Substitutions in a helical minibinder against a fungal glutathione peroxidase

The starting design is a 66-residue minibinder that lays two helices, joined by a short loop, against a mostly loop-built surface of glutathione peroxidase from leotiomyceta. All structures and binding effects described here are computed, and however plausible they look, none has been measured.

Target sequence: MASATTFYDFKPVDKKGEPFNLDSLKGKVVLVVNTASKCGFTPQFKGLENLYQSIKAKHPEDFTILGFPCNQFGSQDPGSNDEIQSFCQVNYGVTFPVLGKLDVNGDNAAPVWTWMKESMPGLMGLKRVKWNFEKFLVSADGKVVGRWASITKPESLEETILKEIEKAKKEGTAASTRTGETTEQAKLS

Starting design: MSEKERQKRIRESLEEIVDKQIVIGQVSRELRKNPGDNAEELKENIREAKKMIAQATERIKELRAL

Modelled complex:
């Protein structure tokens, strides 16, 4: 391929419908999850928040979670972005970013979701997201490095995520350890 | 609709059926392994996945009749 596409090439909408620039996440390992507010897996929001807080306590600059509400699986997230944000905060105390509702499959799938699915096919090579609360792990330099099905509990991913953060620190790609890369704004201007 | 587009939509609907059969298998295994407080929510996931299978099955029948 001509220059590799990375996670940072995409600008999904945030909760206000404005482009969210994913390159602001350079140097962070990112757990990306399609979410729903009316699903049998919705209690995973608590597990995601526990995971988020646990890892941030150890590596505050090098990790985040991105939630993307999605209504494609049983119409289990029908509310507005404002209603979804309120639900997440009130019911589960969510503090990680939850962005704008989007499609993950089909002709109108958000480009970042199409890219992640192509980068890391699921079971038996099947690329489609299959239900709410699938998980993708994105490295500190914007590559898909893991994918897990909806049934996987978020807390079970902690050791794998910590290993990815340590790998990023060793390679110099983690935000907390980047050299020369922290002046990238001067190069881009 | 072109024959190429019709075949694409049939293929996608078949993939949807397989996807939801996988979901049902995974959730059913979890129910057997850890029957617990969220059993009714997991059963609801199974019901919704079966509904999506039925919808995709009907869509395939309609596309093949064209």
């Amino acid at each position: 391929m001509a220059s590799a596409t990375t996670f940072y090439d995409f600008k999904p909408v945030d909760k206000k419908g404005e482009p969210f620039n994913l390159d602001s996440l350079k140097g962070k390992v990112v757990l990306v999850v399609n979410t729903a507010s009316k699903c049998g897996f919705t209690p995973q929001f608590k597990g995601l928040e526990n995971l988020y807080q646990s890892i941030k306590a150890k590596h505050p600059e090098d990790f985040t979670i991105l939630g993307f509400p999605c209504n494609q699986f049983g119409s289990q997230d029908p509310g507005s972005n404002d209603e979804i944000q309120s639900f997440c905060q009130v019911n589960y105390g969510v503090t990680f970013p939850v962005l704008g509702k989007l499609d993950v499959n089909g002709d109108n799938a958000a480009p970042v979701w199409t890219w992640m699915k192509e980068s890391m096919p699921g079971l038996m090579g099947l690329k489609r997201v299959k239900w709410n609360f699938e998980k993708f792990l994105v490295s500190a330099d914007g590559k898909v490095v893991g994918r897990w099905a909806s049934i996987t509990k978020p807390e079970s991913l902690e050791e794998t995520i910590l290993k990815e953060i340590e790998k990023a620190k060793k390679e110099g790609t983690a935000a907390s350890t980047r050299t020369g890369e922290t002046t990238e704004q001067a190069k881009l201007s | 609709m072109s024959e190429k587009e019709r075949q694409k939509r049939i293929r996608e609907s078949l993939e949807e059926i397989v996807d939801k059969q996988i979901v049902i298998g995974q959730v059913s295994r979890e129910l057997r392994k850890n029957p617990g407080d969220n059993a009714e929510e997991l059963k609801e996931n199974i019901r919704e996945a079966k509904k999506m299978i039925a919808q995709a099955t009907e869509r395939i029948k309609e596309l093949r009749a064209l």

Along helix 1, binder K8 and D19 form salt bridges with target D107 and R128, respectively. Binder K20, I22 and V23 gather around target K130 and W131, and binder E30 rests on target I151. From helix 2, binder E41, L42 and N45 cover target G40 and F41, while binder E48 and M52 lie against target W131. Each variant is compared with its parent, the best design up to that point.

Q26I/V27G is predicted to be very harmful. In the parent, binder Q26 only grazes target A149, and binder V27 only grazes target F41. The variant cannot be placed reliably on the target, so its contacts are unknown. Glycine may weaken helix 1 while removing a nonpolar side chain, but this variant does not separate the two substitutions.

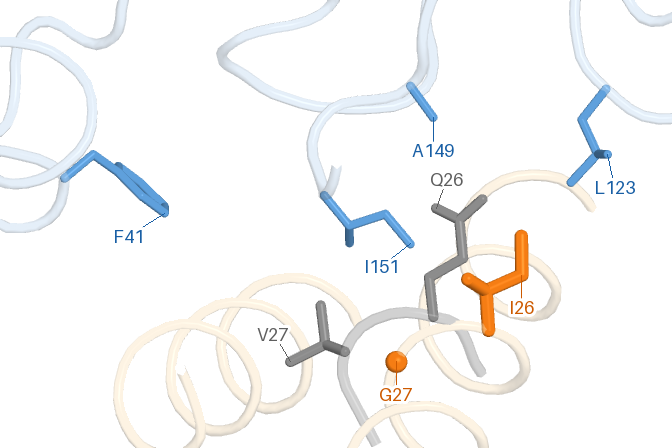
Q26I/V27G near target F41, L123, A149 and I151, with old side chains in gray, new ones in orange and target residues in blue. Each close-up shows one of several predicted models, with close polar atoms joined by dashes; only those that persist from model to model count as bonds in the text.

Q55E leaves predicted affinity about the same. Neither glutamine nor glutamate at this helix 2 position makes a lasting contact with the target, which probably explains why the added charge matters little.

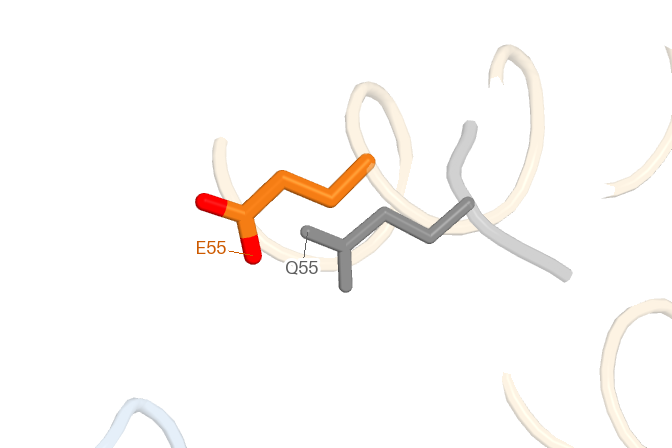
Q55E on the binder, with no target residue close enough to be drawn.

E16F/V18F/I22K is a much poorer predicted binder. Of these helix 1 positions, only I22 steadily engages the target in the parent, lying against target K130, and the variant has no dependable bound arrangement. A lysine at 22 could repel that target lysine, although the two bulky phenylalanines may also contribute.

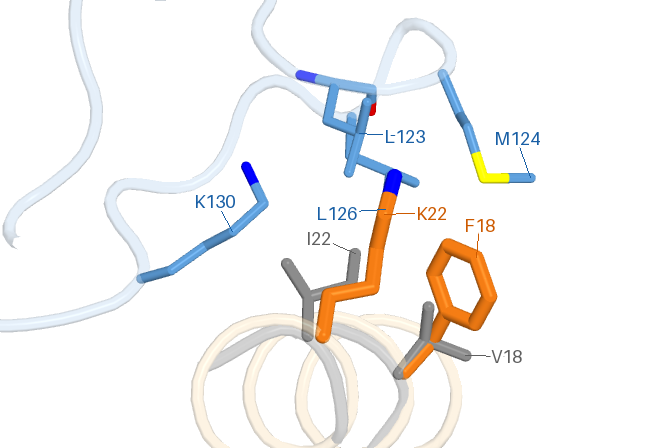
I22K and V18F, with the variant laid onto the parent's pose, near target L123, M124, L126 and K130.

N45R is predicted to be harmless, with no clear benefit. Binder N45 in helix 2 hydrogen bonds to the backbone of target G40 and to target W131. Arginine gives up those bonds, leans on W131 and bonds to target S150, while binder N38 and E48 pick up target P43 and G74, respectively. The gains plausibly offset the losses.

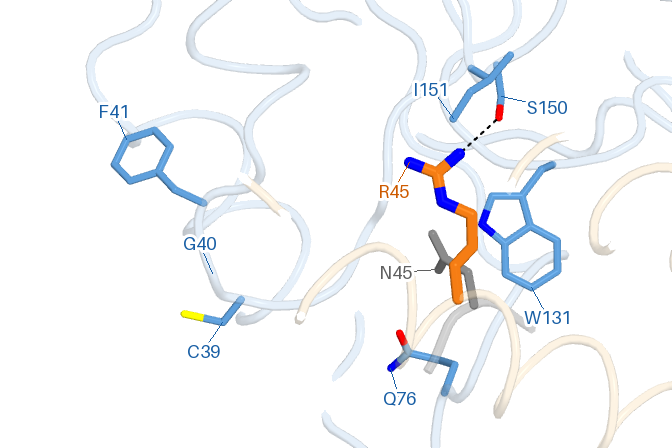
N45R among target G40, F41, W131 and S150.

Q26T/N45S/E48R has little net effect on predicted binding. Threonine at 26 stays at the fringe of the interface, and serine at 45 loses the asparagine's hydrogen bonds. Arginine at 48 keeps the contact with target W131 and reaches target K38, bringing two positive charges together. Binder I22 also shifts from target K130 to M124, so the interface appears to absorb some rearrangement.

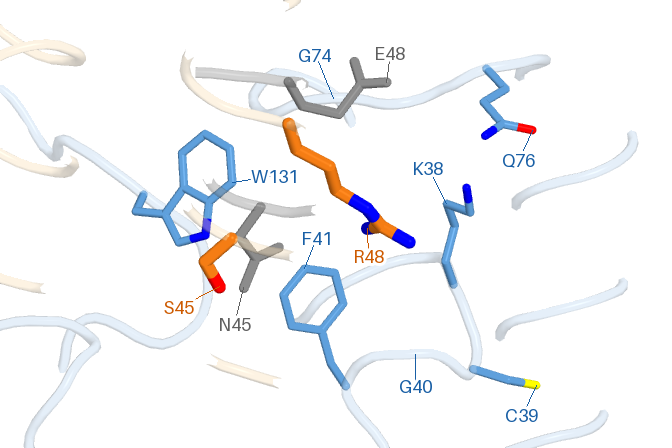
E48R and N45S near target K38, G40, F41 and W131.

E48R alone is expected neither to help nor to hurt. Like the glutamate, the arginine lies against target W131, and it adds a hydrogen bond to the backbone of target G74 and a contact with target Q76. Tolerance of a charge reversal suggests that the sign of the charge matters little here.

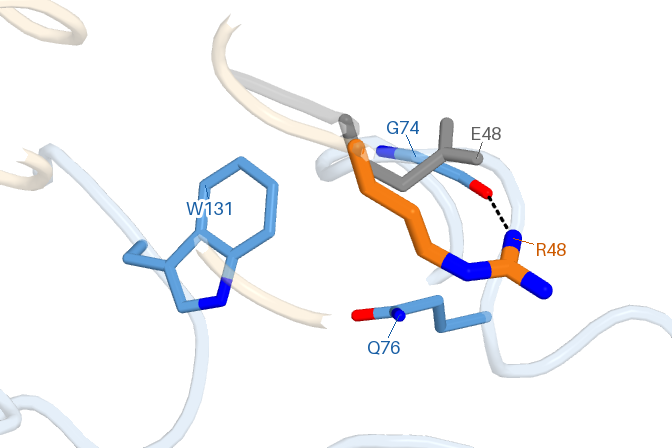
E48R beside target G74, Q76 and W131.

With K20W/I22L/E48Y, predicted affinity is far lower. In the parent, binder K20 hydrogen bonds to the backbone of target K130, binder I22 rests on that same residue, and binder K20 and E48 both touch target W131. No trustworthy complex emerges for the variant. Tryptophan is unlikely to reproduce the lysine's backbone bond, but the loss cannot be assigned to one substitution.

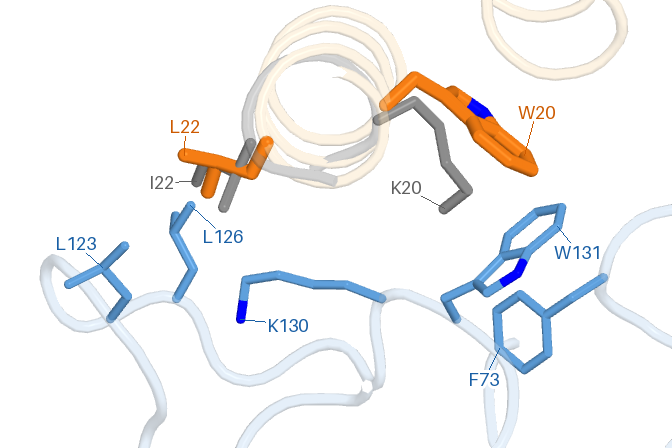
I22L and K20W near target F73, L123, K130 and W131.

E16G is predicted to boost binding greatly, and this variant becomes the parent. Neither residue at this helix 1 position holds a steady contact with the target. Elsewhere, binder I22 gains a contact with target M124, and binder E48 gains a hydrogen bond to the backbone of target G40. Glycine usually costs helix stability, but removing the side chain may let the binder settle differently. The contacts do not explain the size of the gain.

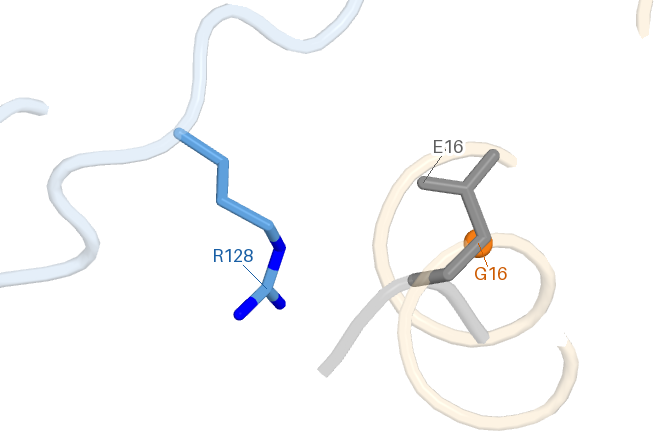
E16G with target R128.

K20Y/V23N/E41G is expected to hurt badly. Tyrosine at 20 and asparagine at 23 still touch target W131, but both positions lose their hold on target K130, including the backbone hydrogen bond. Glycine at 41 gives up the glutamate's contact in this parent with target P43. Binder N45 also loses its bond to target W131, and binder I22 leaves target M124. The weaker grip on target K130 is a plausible cause, though it is not isolated.

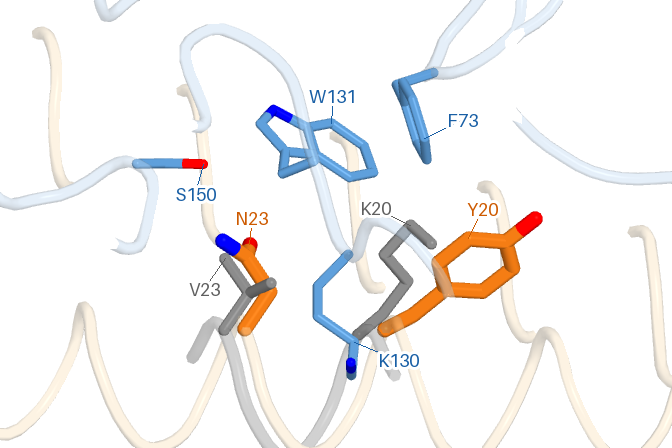
K20Y and V23N near target F73, K130, W131 and S150.

K8R/D19T is predicted to diminish binding. Arginine at 8 preserves the salt bridge with target D107. Threonine at 19 still touches target R128 and K130 but cannot form the aspartate's salt bridge with R128, and binder E15 loses its own bridge to that arginine. Losing these charge pairs is the likelier cause, and new contacts with target L123 and G40 apparently do not compensate.

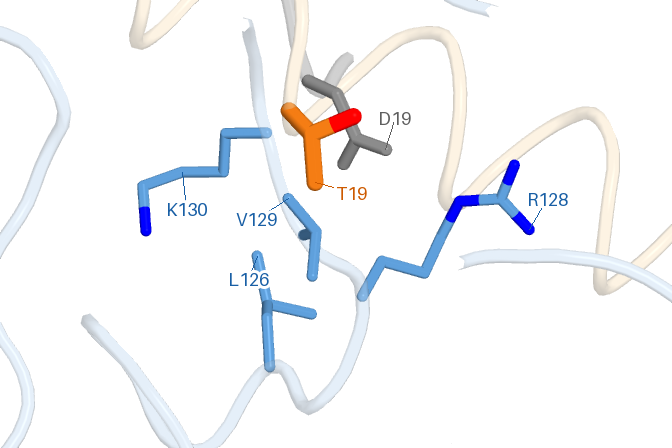
D19T beside target L126, R128, V129 and K130.

L42N/E44K is predicted to be helpful, and both helix 2 substitutions are carried forward. Asparagine at 42 only brushes target F41, where leucine was packed against it. Lysine at 44 keeps the glutamate's contact with target G40, adds target C39 and donates a hydrogen bond to the backbone of target K38. Binder N45 trades its bond to target W131 for backbone bonds to target G40 and F41, while binder E48 loses its bond to G40. Closer engagement of this target backbone may outweigh the lost nonpolar contact, but neither substitution is tested alone.

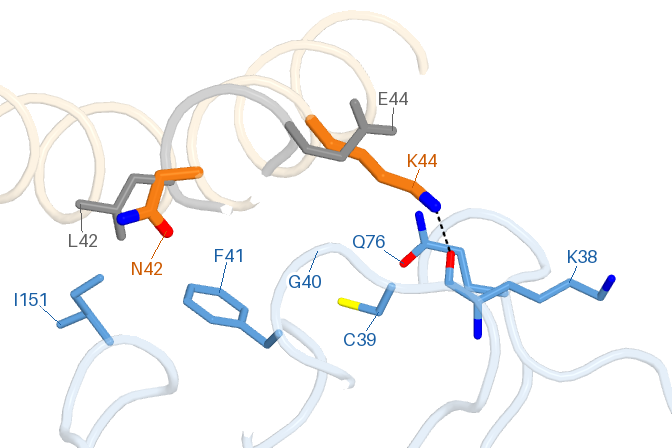
E44K and L42N along target K38, C39, G40 and F41.

Q26Y/D37Q is about as good a predicted binder as the parent. Tyrosine at 26 turns glancing contacts with target L123, A149 and I151 into firm ones and hydrogen bonds to target S150. In the binder loop, glutamine at 37 reduces a salt bridge with target K153 to a hydrogen bond. The two effects may cancel, or both may be small.

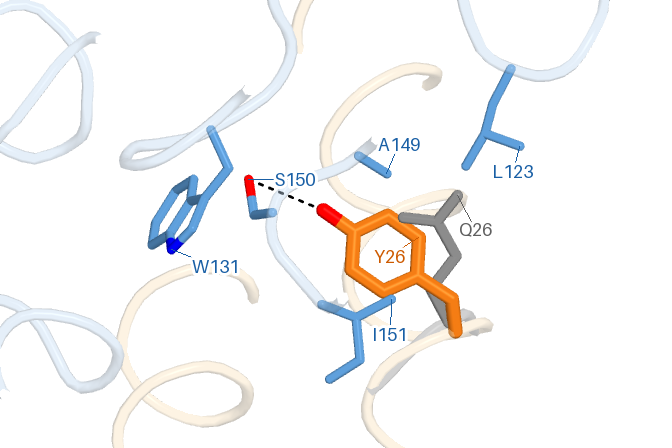
Q26Y near target L123, A149, S150 and I151.

E30D is predicted to diminish binding sharply. Both glutamate and aspartate at this helix 1 position rest against target I151, so the contacts do not account for the drop. Because the charge is unchanged, the shorter reach or lower helix propensity of aspartate may be responsible.

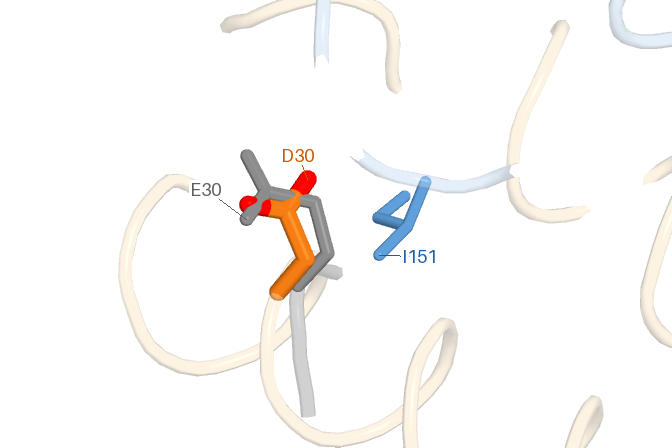
E30D beside target I151.

For L14Q/Q26E/E41G, predicted affinity is higher, and all three substitutions pass into the parent. Binder position 14 has no steady target contact before or after, position 26 still skims target L123, A149 and I151, and glycine at 41 loosens a contact with target G40. Binder N38 gains a hydrogen bond to the G40 backbone and binder I22 reaches target L123, while binder N45 loses its bond to target F41. A small change in seating may underlie the gain, with no single substitution clearly responsible. E41G also appeared in K20Y/V23N/E41G, which hints that its partners caused that loss.

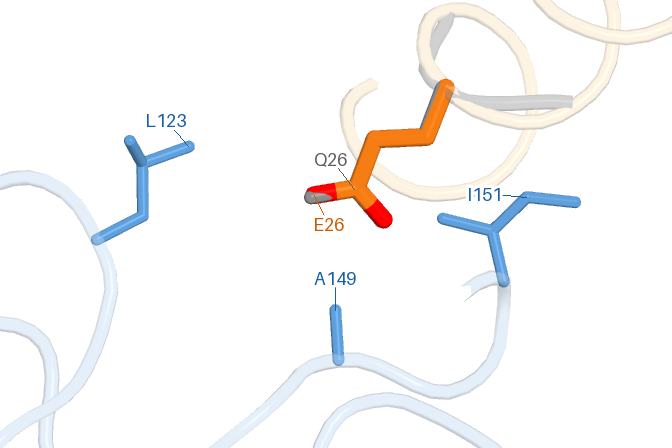
Q26E near target L123, A149 and I151.

N45D is predicted to be harmful. Aspartate keeps the hydrogen bond to the backbone of target G40 and adds bonds to target F41 and W131, while binder K44 loses its contact with G40. The extra bonds make the outcome hard to read from contacts. Since arginine and serine were tolerated here in an earlier parent, the cost may lie in shielding a negative charge from water.

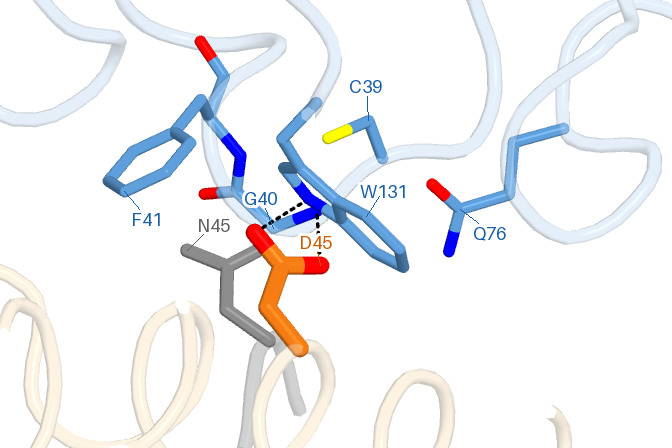
N45D among target C39, G40, F41 and W131.

E48A/A49S makes no appreciable difference to predicted affinity. Alanine at 48 still reaches target W131, whereas serine at 49 touches it more lightly than the parent's alanine does. A short side chain seems sufficient at binder position 48.

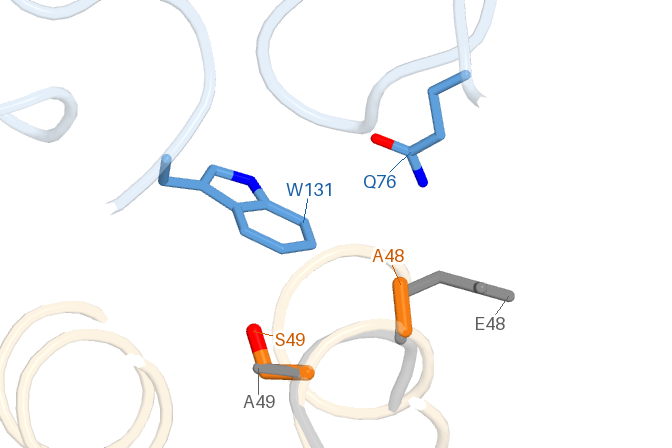
E48A/A49S beside target Q76 and W131.

A39P/N42H/E48M is predicted to be harmless but brings no gain. Binder position 39 stays clear of the target and lies at the start of helix 2, where proline is often accommodated. Histidine at 42, like asparagine, only skirts target F41 and I151. Methionine at 48 adds target G74 to its contact with target W131, and binder N45 regains its bond to W131, without evident benefit.

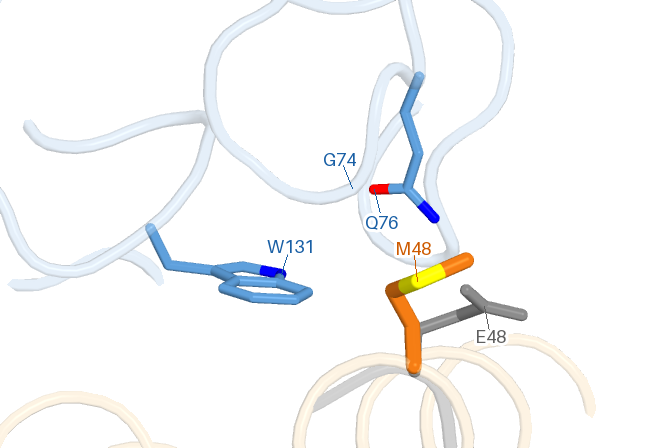
E48M beside target G74, Q76 and W131.

With E26I, predicted binding is essentially unchanged. Isoleucine settles against target L123 and I151, which glutamate only skimmed, while binder I22 gains target M124 and binder N45 bonds to target W131. As with tyrosine, fuller packing here brings no clear advantage. This tolerance points to V27G as the likelier problem in Q26I/V27G, although the parents differ.

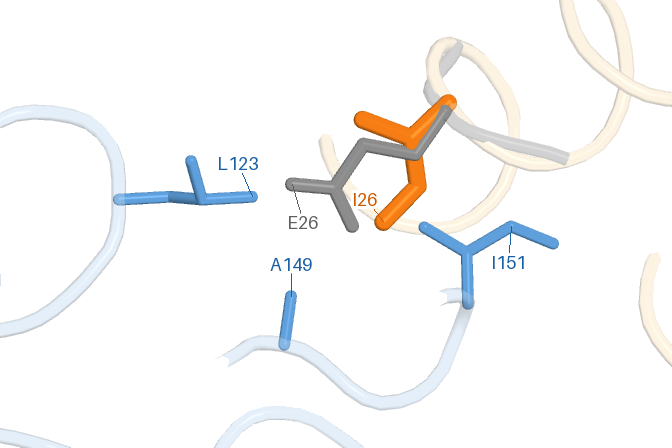
E26I near target L123, A149 and I151.

The best design overall is L14Q/E16G/Q26E/E41G/L42N/E44K. It is a far better predicted binder than the starting design, and its interface is modelled with confidence.

Final design: MSEKERQKRIRESQEGIVDKQIVIGEVSRELRKNPGDNAEGNKKNIREAKKMIAQATERIKELRAL

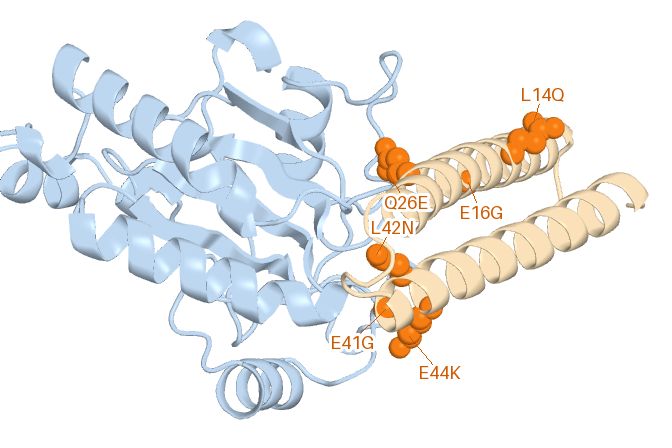
The whole final complex, with the target in pale blue, the binder in pale orange and side chains that differ from the start as orange spheres.

The predictions favor a binder that surrounds target W131 while holding target R128, K130 and the backbone from K38 to G40. On binder helix 1, this means acidic residues at 15 and 19 for target R128, a lysine at 20 to bond with the target K130 backbone, and aliphatic side chains at 22, 23 and 27 against target L123, K130, W131 and F41. Glutamate is strongly preferred to aspartate at binder position 30, and glycine to glutamate at 16, the only gain traced to a single substitution. Binder K8 and D37 supply further salt bridges to target D107 and K153.

On the binder loop and helix 2, the favored arrangement uses N38, K44 and a neutral N45 to hydrogen bond with the target backbone, and A49 and M52 to cover target W131. Binder positions 26, 48 and 55 tolerate the changes tried, and extra contacts at 26 and 48 do not raise predicted affinity. The predictions argue against aspartate at 30 or 45 and, less certainly because the substitutions came in groups, against removing the charge at 19, placing an aromatic residue at 20, or putting lysine at 22, asparagine at 23 or glycine at 27.